# A minibinder on the surface of hydrogenase maturation protease

The binder covers a patch of hydrogenase maturation protease, from Pseudomonadota, where hydrophobic side chains from helices and a loop lie beside a polar, largely acidic rim. Two binder helices rest on this patch, and a tail reaches toward a neighboring strand.

Target sequence: MTRRLVVFGIGNPSRGDDALGPLLLQRLEQARLPGVVTVEDFQLQIEHAIDLQGRDLALFIDAGEGTPAPFSFAPVTPLFNPAHSTHSLAPGAVLAVYGQALEQAPPPAYVLCVRGQRFELGEGLSPAGRQHLEAAWDFLRQLCTEPDPERWSQLRPLPGLPPLL

Starting binder: MTISEMIEHNKKLQKKSKPREKELKILVAEARGAGDKKELKKLEDELVLTQALLEITKVLIGYLQRRKAANGGSDDDDFDRRRN

Predicted structure:
Amino acid sequence: MTRRLVVFGIGNPSRGDDALGPLLLQRLEQARLPGVVTVEDFQLQIEHAIDLQGRDLALFIDAGEGTPAPFSFAPVTPLFNPAHSTHSLAPGAVLAVYGQALEQAPPPAYVLCVRGQRFELGEGLSPAGRQHLEAAWDFLRQLCTEPDPERWSQLRPLPGLPPLL
Amino acid sequence: MTISEMIEHNKKLQKKSKPREKELKILVAEARGAGDKKELKKLEDELVLTQALLEITKVLIGYLQRRKAANGGSDDDDFDRRRN
């Protein structure tokens, strides 16, 4: 069976709560859910567009200070902004690169952004970050157990609350 | 699309975009000399986009060529596998 869901865990584990994306990805990988492929990196790059081929769904996991606690979940629209560096791509840019490279619409995609508190080099997770990690994991596990594009499209972007299924 | 088809598609994009970049550089210089701020902004925006597309094609062609070589030259690539 093809692997229908690709999940990107993005962040620098050496910068405090920026480890939240990679940590969630590690848990997801260890859960060995059918049809789920995991990709970890410090930041999104052009080559990540190729990991989207053949998928029914894409999920990008990262951390941020500007997202509601404990996390947010929202769809991503393809959007290429050439003013940004190619070393610092947003998920929308990766989707846009995919459309160009393969002459096909990218799969529907979503961002799970976990609320972080501090992002200092050399620091571990903040206490708030650890709490947000657990809430985000409960949600992520449920999402990826049944990775159905129609089901995900009906979820509302709910700050910190599990979507009604 | 196969790896080879993606490589060829991006090479075609590169072939189209390189002459356009050259043309845009000339047009930008002419608009700047004429003091036409609106046309200059339009052309500079298109030049930046064209240059970004050229960088994207360069990166993707290189990556896909390496991935094809790692797959023994086969187009039958398993995209479920993370490239090392």

Every structure and every effect on binding described here is computed, not measured. Each mutant is made from, and compared with, the best design so far, called the parent sequence.

## The helices and the tail

Q: Binder N10, on helix 1, grazes target A101, while R82 in the tail rests on target V39 and forms salt bridges with D41 and D51. What does N10H+R82K do?

A: The modelled interaction gets much weaker, and no reliable bound structure emerges. Lysine keeps the charge but may not reproduce the bridging of arginine's broad guanidinium group. The histidine could also be responsible.

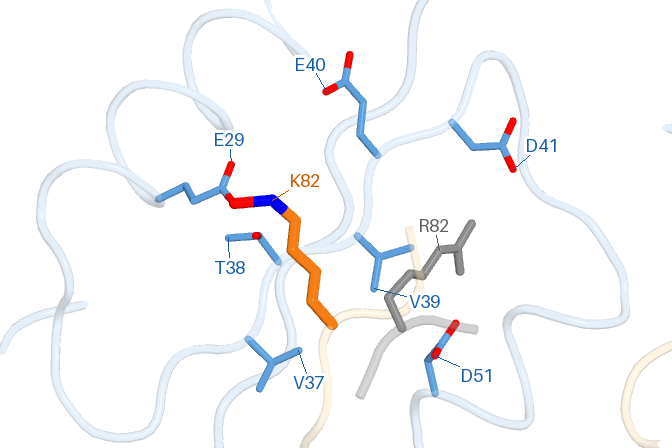
R82K near target V39, D41 and D51, with the old side chain gray, the new one orange and target residues blue. The close-ups each come from a single predicted structure, whose polar contacts are dashed; the discussion ignores those that don't recur across predictions.

Q: Binder M6 lies against target Q53 and L102, and binder L64, on helix 2, against target I50. How does M6W+L64I fare?

A: It is predicted to destabilize the complex greatly, leaving the binder's placement uncertain. Tryptophan adds rigid bulk and isoleucine branches close to the backbone, so either might spoil the fit.

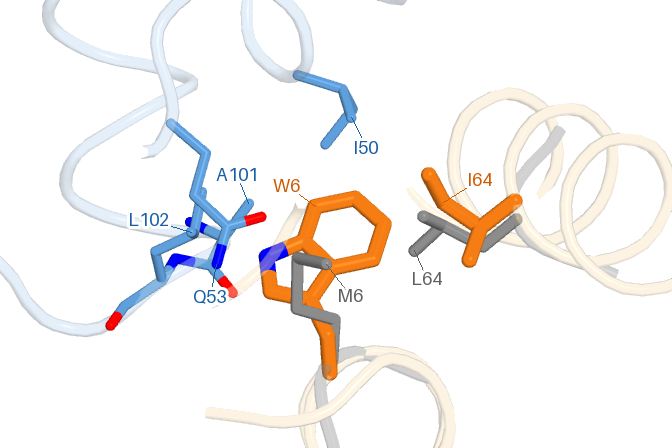
M6W+L64I, laid onto the parent's pose, near target I50, Q53 and L102.

Q: What about M6W alone, replacing the methionine that touches target Q53 and L102?

A: This is a predicted loss, though a smaller one. Tryptophan keeps both contacts and hydrogen bonds to Q53, but binder M1 loses its backbone hydrogen bond to that residue, and binder L64 leaves target I50. The ring probably fits only at its neighbors' expense, and L64I appears to have added to the damage in the previous mutant.

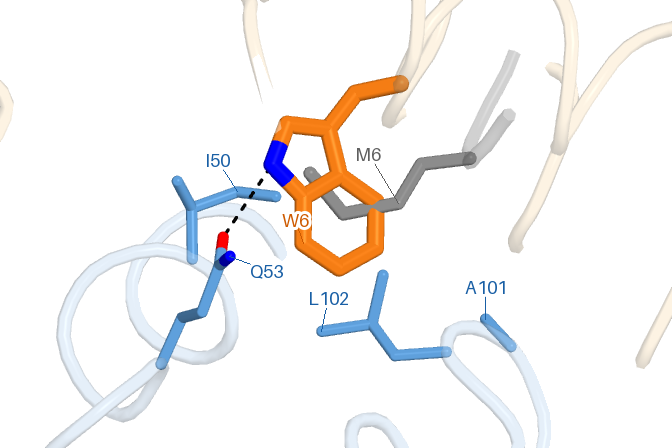
M6W beside target I50, Q53, A101 and L102.

Q: Binder L13 just reaches target Q100, and binder Y63 covers target E47 and I50. What follows from L13K+Y63R?

A: The modelled interface deteriorates sharply, with no dependable pose. Arginine might seem to suit E47, but it may cover I50 less well than an aromatic ring. This mutant alone cannot separate the two mutations.

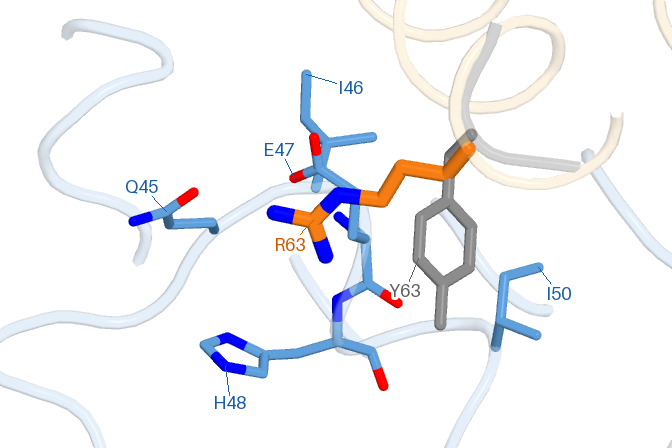
Y63R, laid onto the parent's pose, near target I46, E47 and I50.

Q: Binder H9 hydrogen bonds to the backbone of target Q100 and touches A101 and E103, while binder R67 brushes target I50. What happens with H9A+R67F?

A: The predicted loss is large, and the binding geometry is unresolved. Alanine cannot supply histidine's side-chain hydrogen bond, a plausible cost, though the phenylalanine may contribute too.

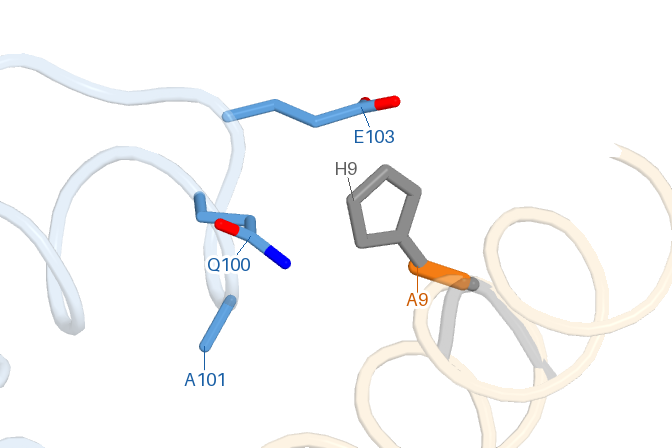
H9A, laid onto the parent's pose, by target Q100, A101 and E103.

Q: In the tail, F79 leans on target I50 and makes a backbone hydrogen bond to target R55. Does F79N matter?

A: It is predicted to be harmless, but offers no clear gain and is not kept. Asparagine retains the bond to R55 and adds one to the backbone of target Q53, perhaps offsetting the lost hydrophobic contact.

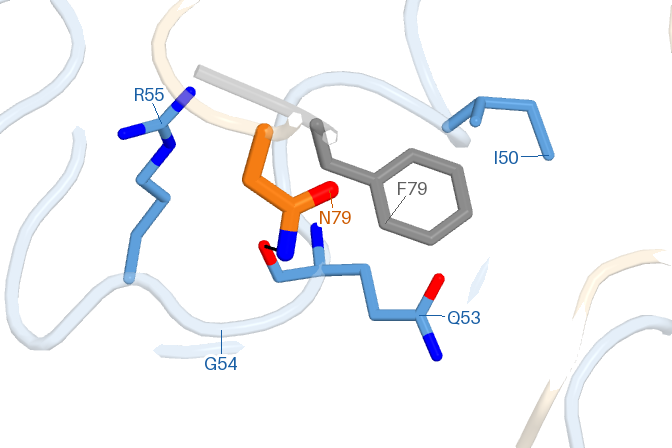
F79N among target I50, Q53, G54 and R55.

## Helix 2 and its surroundings

Q: Binder L53 contacts target Q100, and binder L60 sits on target I46 and I50. What is the effect of L53F+L60F?

A: The pair is predicted to be very harmful, and no trustworthy pose remains. Both positions stay hydrophobic, so the likely problem is size or shape at one or both.

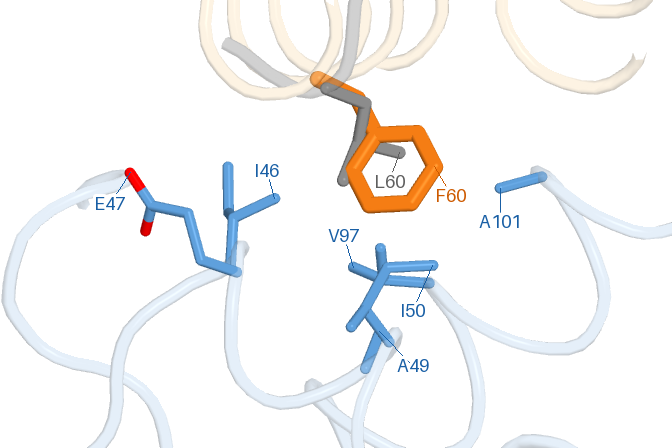
L60F near target I46, I50, V97 and A101.

Q: Binder V59 meets target I46 and E47, one turn from binder Y63 on target E47 and I50. Where does V59Y+Y63I lead?

A: To a much weaker modelled interaction, without a settled arrangement. Moving the ring one turn may crowd position 59 while leaving a gap at 63.

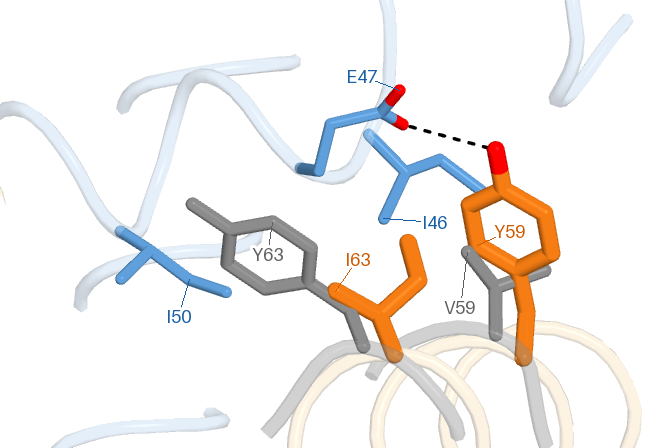
V59Y+Y63I opposite target I46, E47 and I50.

Q: Binder M1 touches target L102 and bonds through its backbone to target Q53. Binder R82 contacts target V39, D41 and D51. What does M1H+R82H bring?

A: The modelled interface deteriorates. Binder H1 hydrogen bonds to target E103, and binder H82 to the backbone of target G54, but the arginine's salt bridges vanish. The binder shifts, taking its A52 and I56 off target F80 and bringing its E55 near target E47. Lost packing and charge repulsion may outweigh the new bonds.

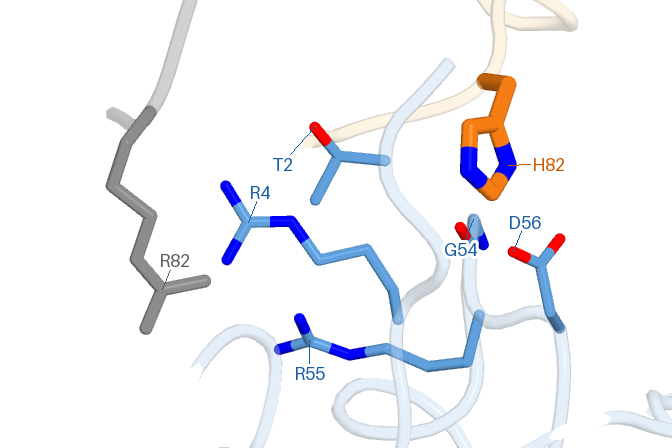
R82H near target G54 and R55, with the old binder laid onto the new pose.

Q: Binder L13 skims target Q100, and binder L60 rests on target I46 and I50. How does L13Q+L60Y compare with the parent sequence?

A: It is predicted to destabilize the complex. The binder docks differently, with Q13 on target E47 and Y60 on target I46, F80 and L89. Both mutants with a ring at position 60 lose ground, suggesting that leucine fits better, although neither isolates that position.

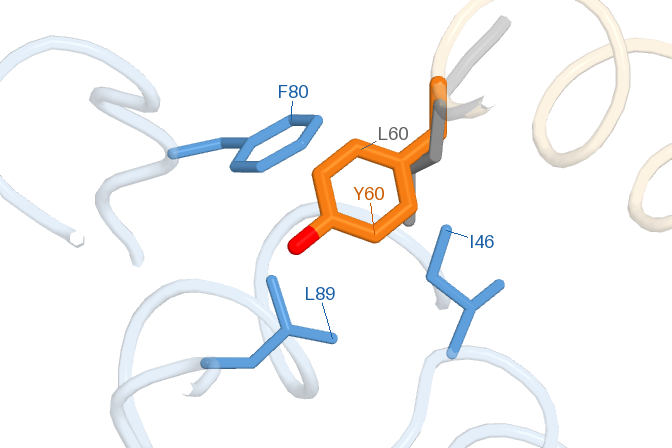
L60Y near target I46, F80 and L89, with the old binder laid onto the new pose.

## Helix 1 and the target's Q100–E103 stretch

Q: Binder L13 has only its marginal contact with target Q100, and binder L49 lies on target P82. What comes of L13K+L49S?

A: The modelled interaction gets stronger, and this becomes the parent sequence. K13 hydrogen bonds to the backbone of target Q100, lies along A101 and forms a salt bridge with E103. S49 hardly reaches target P82, but binder A52 now contacts it. Lysine's hydrocarbon stem and charged tip plausibly suit this site, though the serine may share the credit. The result also casts suspicion on Y63R in the earlier L13K+Y63R mutant.

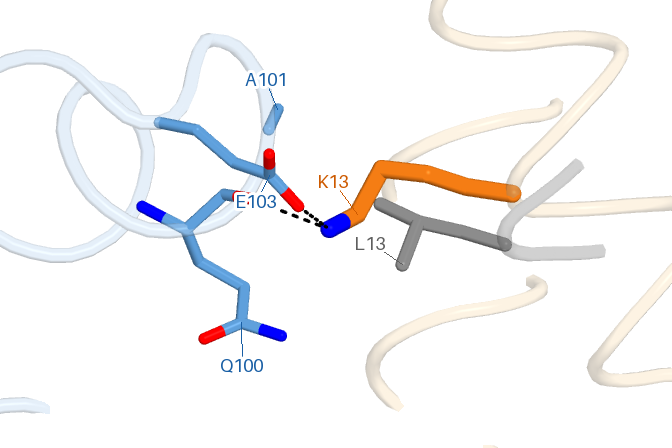
L13K beside target Q100, A101 and E103.

Q: Binder N10 makes only glancing contact with target A101. What does N10L change?

A: It gives a predicted gain and joins the parent sequence. Leucine nestles against target A101 and L102. Binder H9 gains contact with L102 and a hydrogen bond to target E103, while binder M1 loses its bond to target Q53. A nonpolar, helix-favoring side chain probably matches this hydrophobic spot better than an amide does.

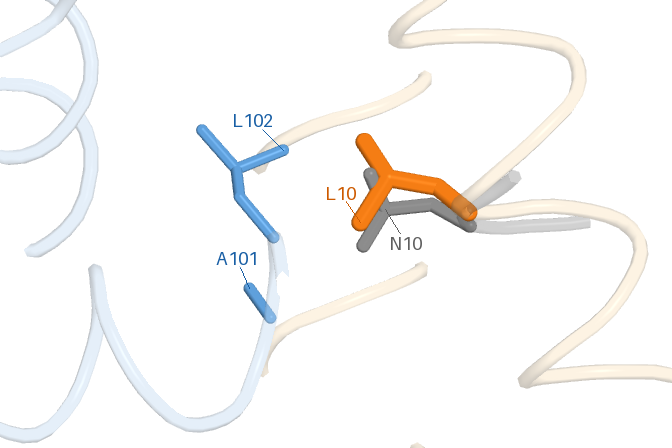
N10L facing target A101 and L102.

## The tail and the edges of the patch

Q: Binder D80 now forms salt bridges with target R4 and R55 and touches target V37. What is the result of D80G?

A: The modelled interaction is about as strong as before, and the parent sequence stays. Glycine keeps only faint contact with target V37, T38 and R55. The salt bridges may be worth little on balance, as is common where water competes for the charges.

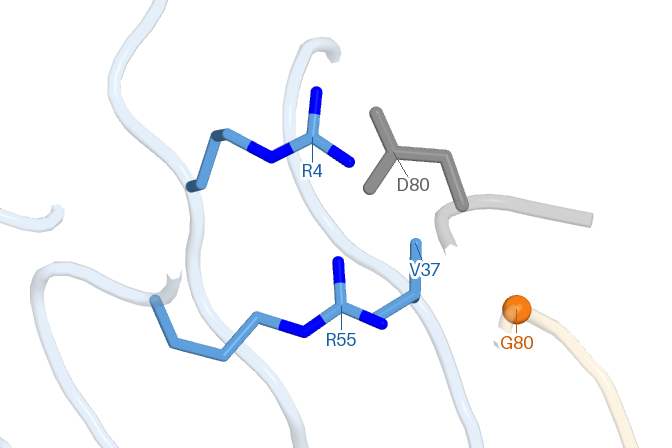
D80G near target R4, V37 and R55.

Q: Binder S49 scarcely meets target P82, and binder D80 still engages target R4, R55 and V37. What about S49F+D80R?

A: The modelled interface improves, and both mutations are carried forward. F49 settles against target F80 and Q100, whereas binder R80 only brushes target V37 and T38. Binder M6 gains contact with target I50, binder L53 with target Q100, and binder R67 forms a salt bridge with target D51. Meanwhile binder A52 leaves target F80, and binder F79 leaves target I50. Aromatic packing is an attractive explanation, but the charge reversal could also help near the acidic rim.

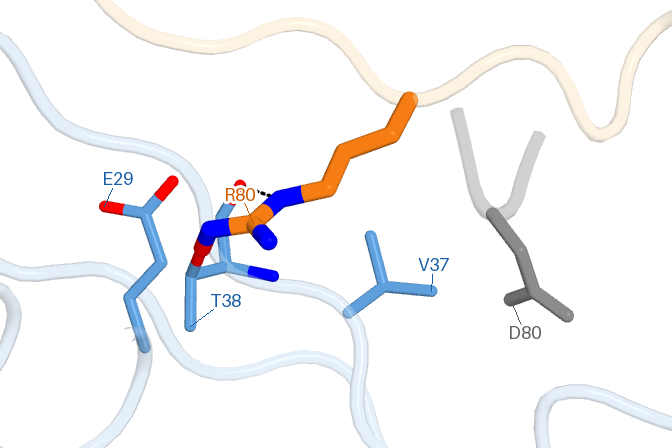
D80R near target E29, V37 and T38, with the old binder laid onto the new pose.

Q: Binder L10 sits against target A101 and L102, and binder R83 against target E40. How does L10W+R83V do?

A: A large predicted loss follows, and the binder cannot be placed with confidence. Tryptophan may overfill the site that leucine suits, and valine removes a positive charge beside a glutamate. Either could matter.

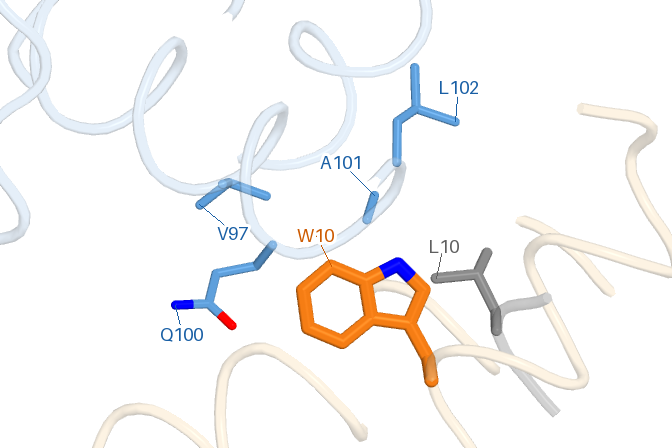
L10W among target V97, Q100, A101 and L102.

Q: Binder M1 now lightly touches target Q53 and Q104, while binder M6 spans target I50, Q53 and L102. What happens with M1T+M6L?

A: The modelled interaction gets weaker. T1 grazes Q53, and L6 keeps only L102. The bonds from binder H9 to target E103 and from binder R67 to target D51 also disappear. Together with M6W, this suggests that position 6 benefits from methionine's slender reach, though M1T may play a part.

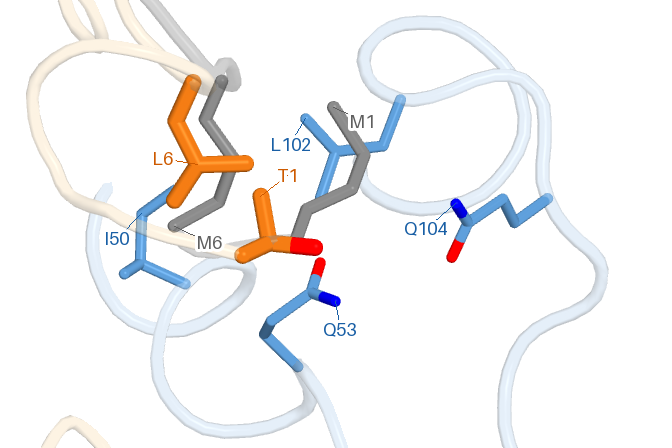
M1T+M6L near target I50, Q53, L102 and Q104.

Q: Binder V48 rests on target P82, and binder R82 now forms a salt bridge with target E29. What does V48W+R82N produce?

A: It is predicted to destabilize the complex severely. The pose shifts, with W48 on target F80 and L89 and N82 just reaching target R4. Binder M6, H9 and A52 lose interactions with target I50, E103 and P82, respectively. The large ring may displace the helices, the lost charge may loosen the tail, or both.

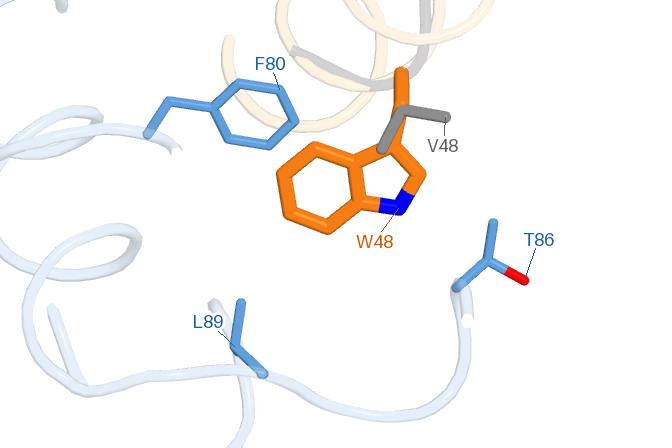
V48W near target F80, T86 and L89, with the old binder laid onto the new pose.

## The whole interface

The best design overall is N10L+L13K+L49F+D80R relative to the start. Its modelled interaction is much stronger, and its interface is predicted with confidence.

Final binder: MTISEMIEHLKKKQKKSKPREKELKILVAEARGAGDKKELKKLEDELVFTQALLEITKVLIGYLQRRKAANGGSDDDDFRRRRN

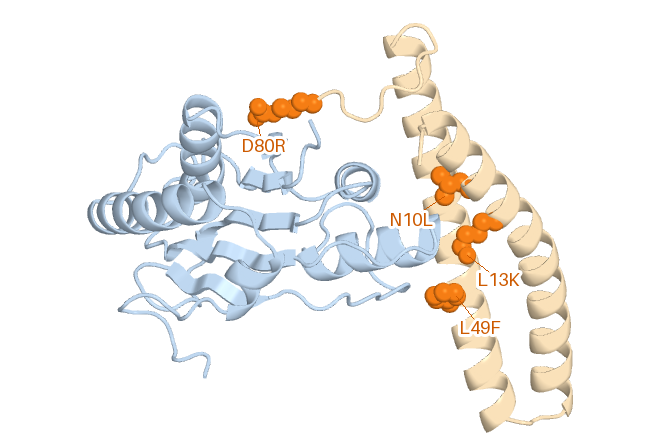
The final complex, with the target pale blue, the binder pale orange and side chains that differ from the start as orange spheres.

The predictions favor a closely fitted hydrophobic face on helix 2. Binder I56, V59, L60, Y63 and L64 together cover target I46, E47, I50, F80 and V97. Compact side chains at binder positions 48 and 52 meet target P82, and a phenylalanine at 49 reaches target F80 and Q100.

On helix 1, they favor flexible methionine at 6, hydrogen-bonding histidine at 9, leucine at 10 against target A101 and L102, and lysine at 13 beside target E103. Only N10L shows a predicted gain as a single mutation. Along the acidic rim, the best model uses positive charge, pairing binder R67 and R81 with target D51, and binder R82 with target E29. Tail positions 79 and 80 appear more forgiving.

The predictions argue against tryptophan at binder position 6. Less directly, because the evidence comes from paired mutations, they also argue against large rings at 10, 48, 53, 59 and 60, and against replacing binder H9, Y63 or R82. They favor new contacts that leave both helices seated on the hydrophobic patch.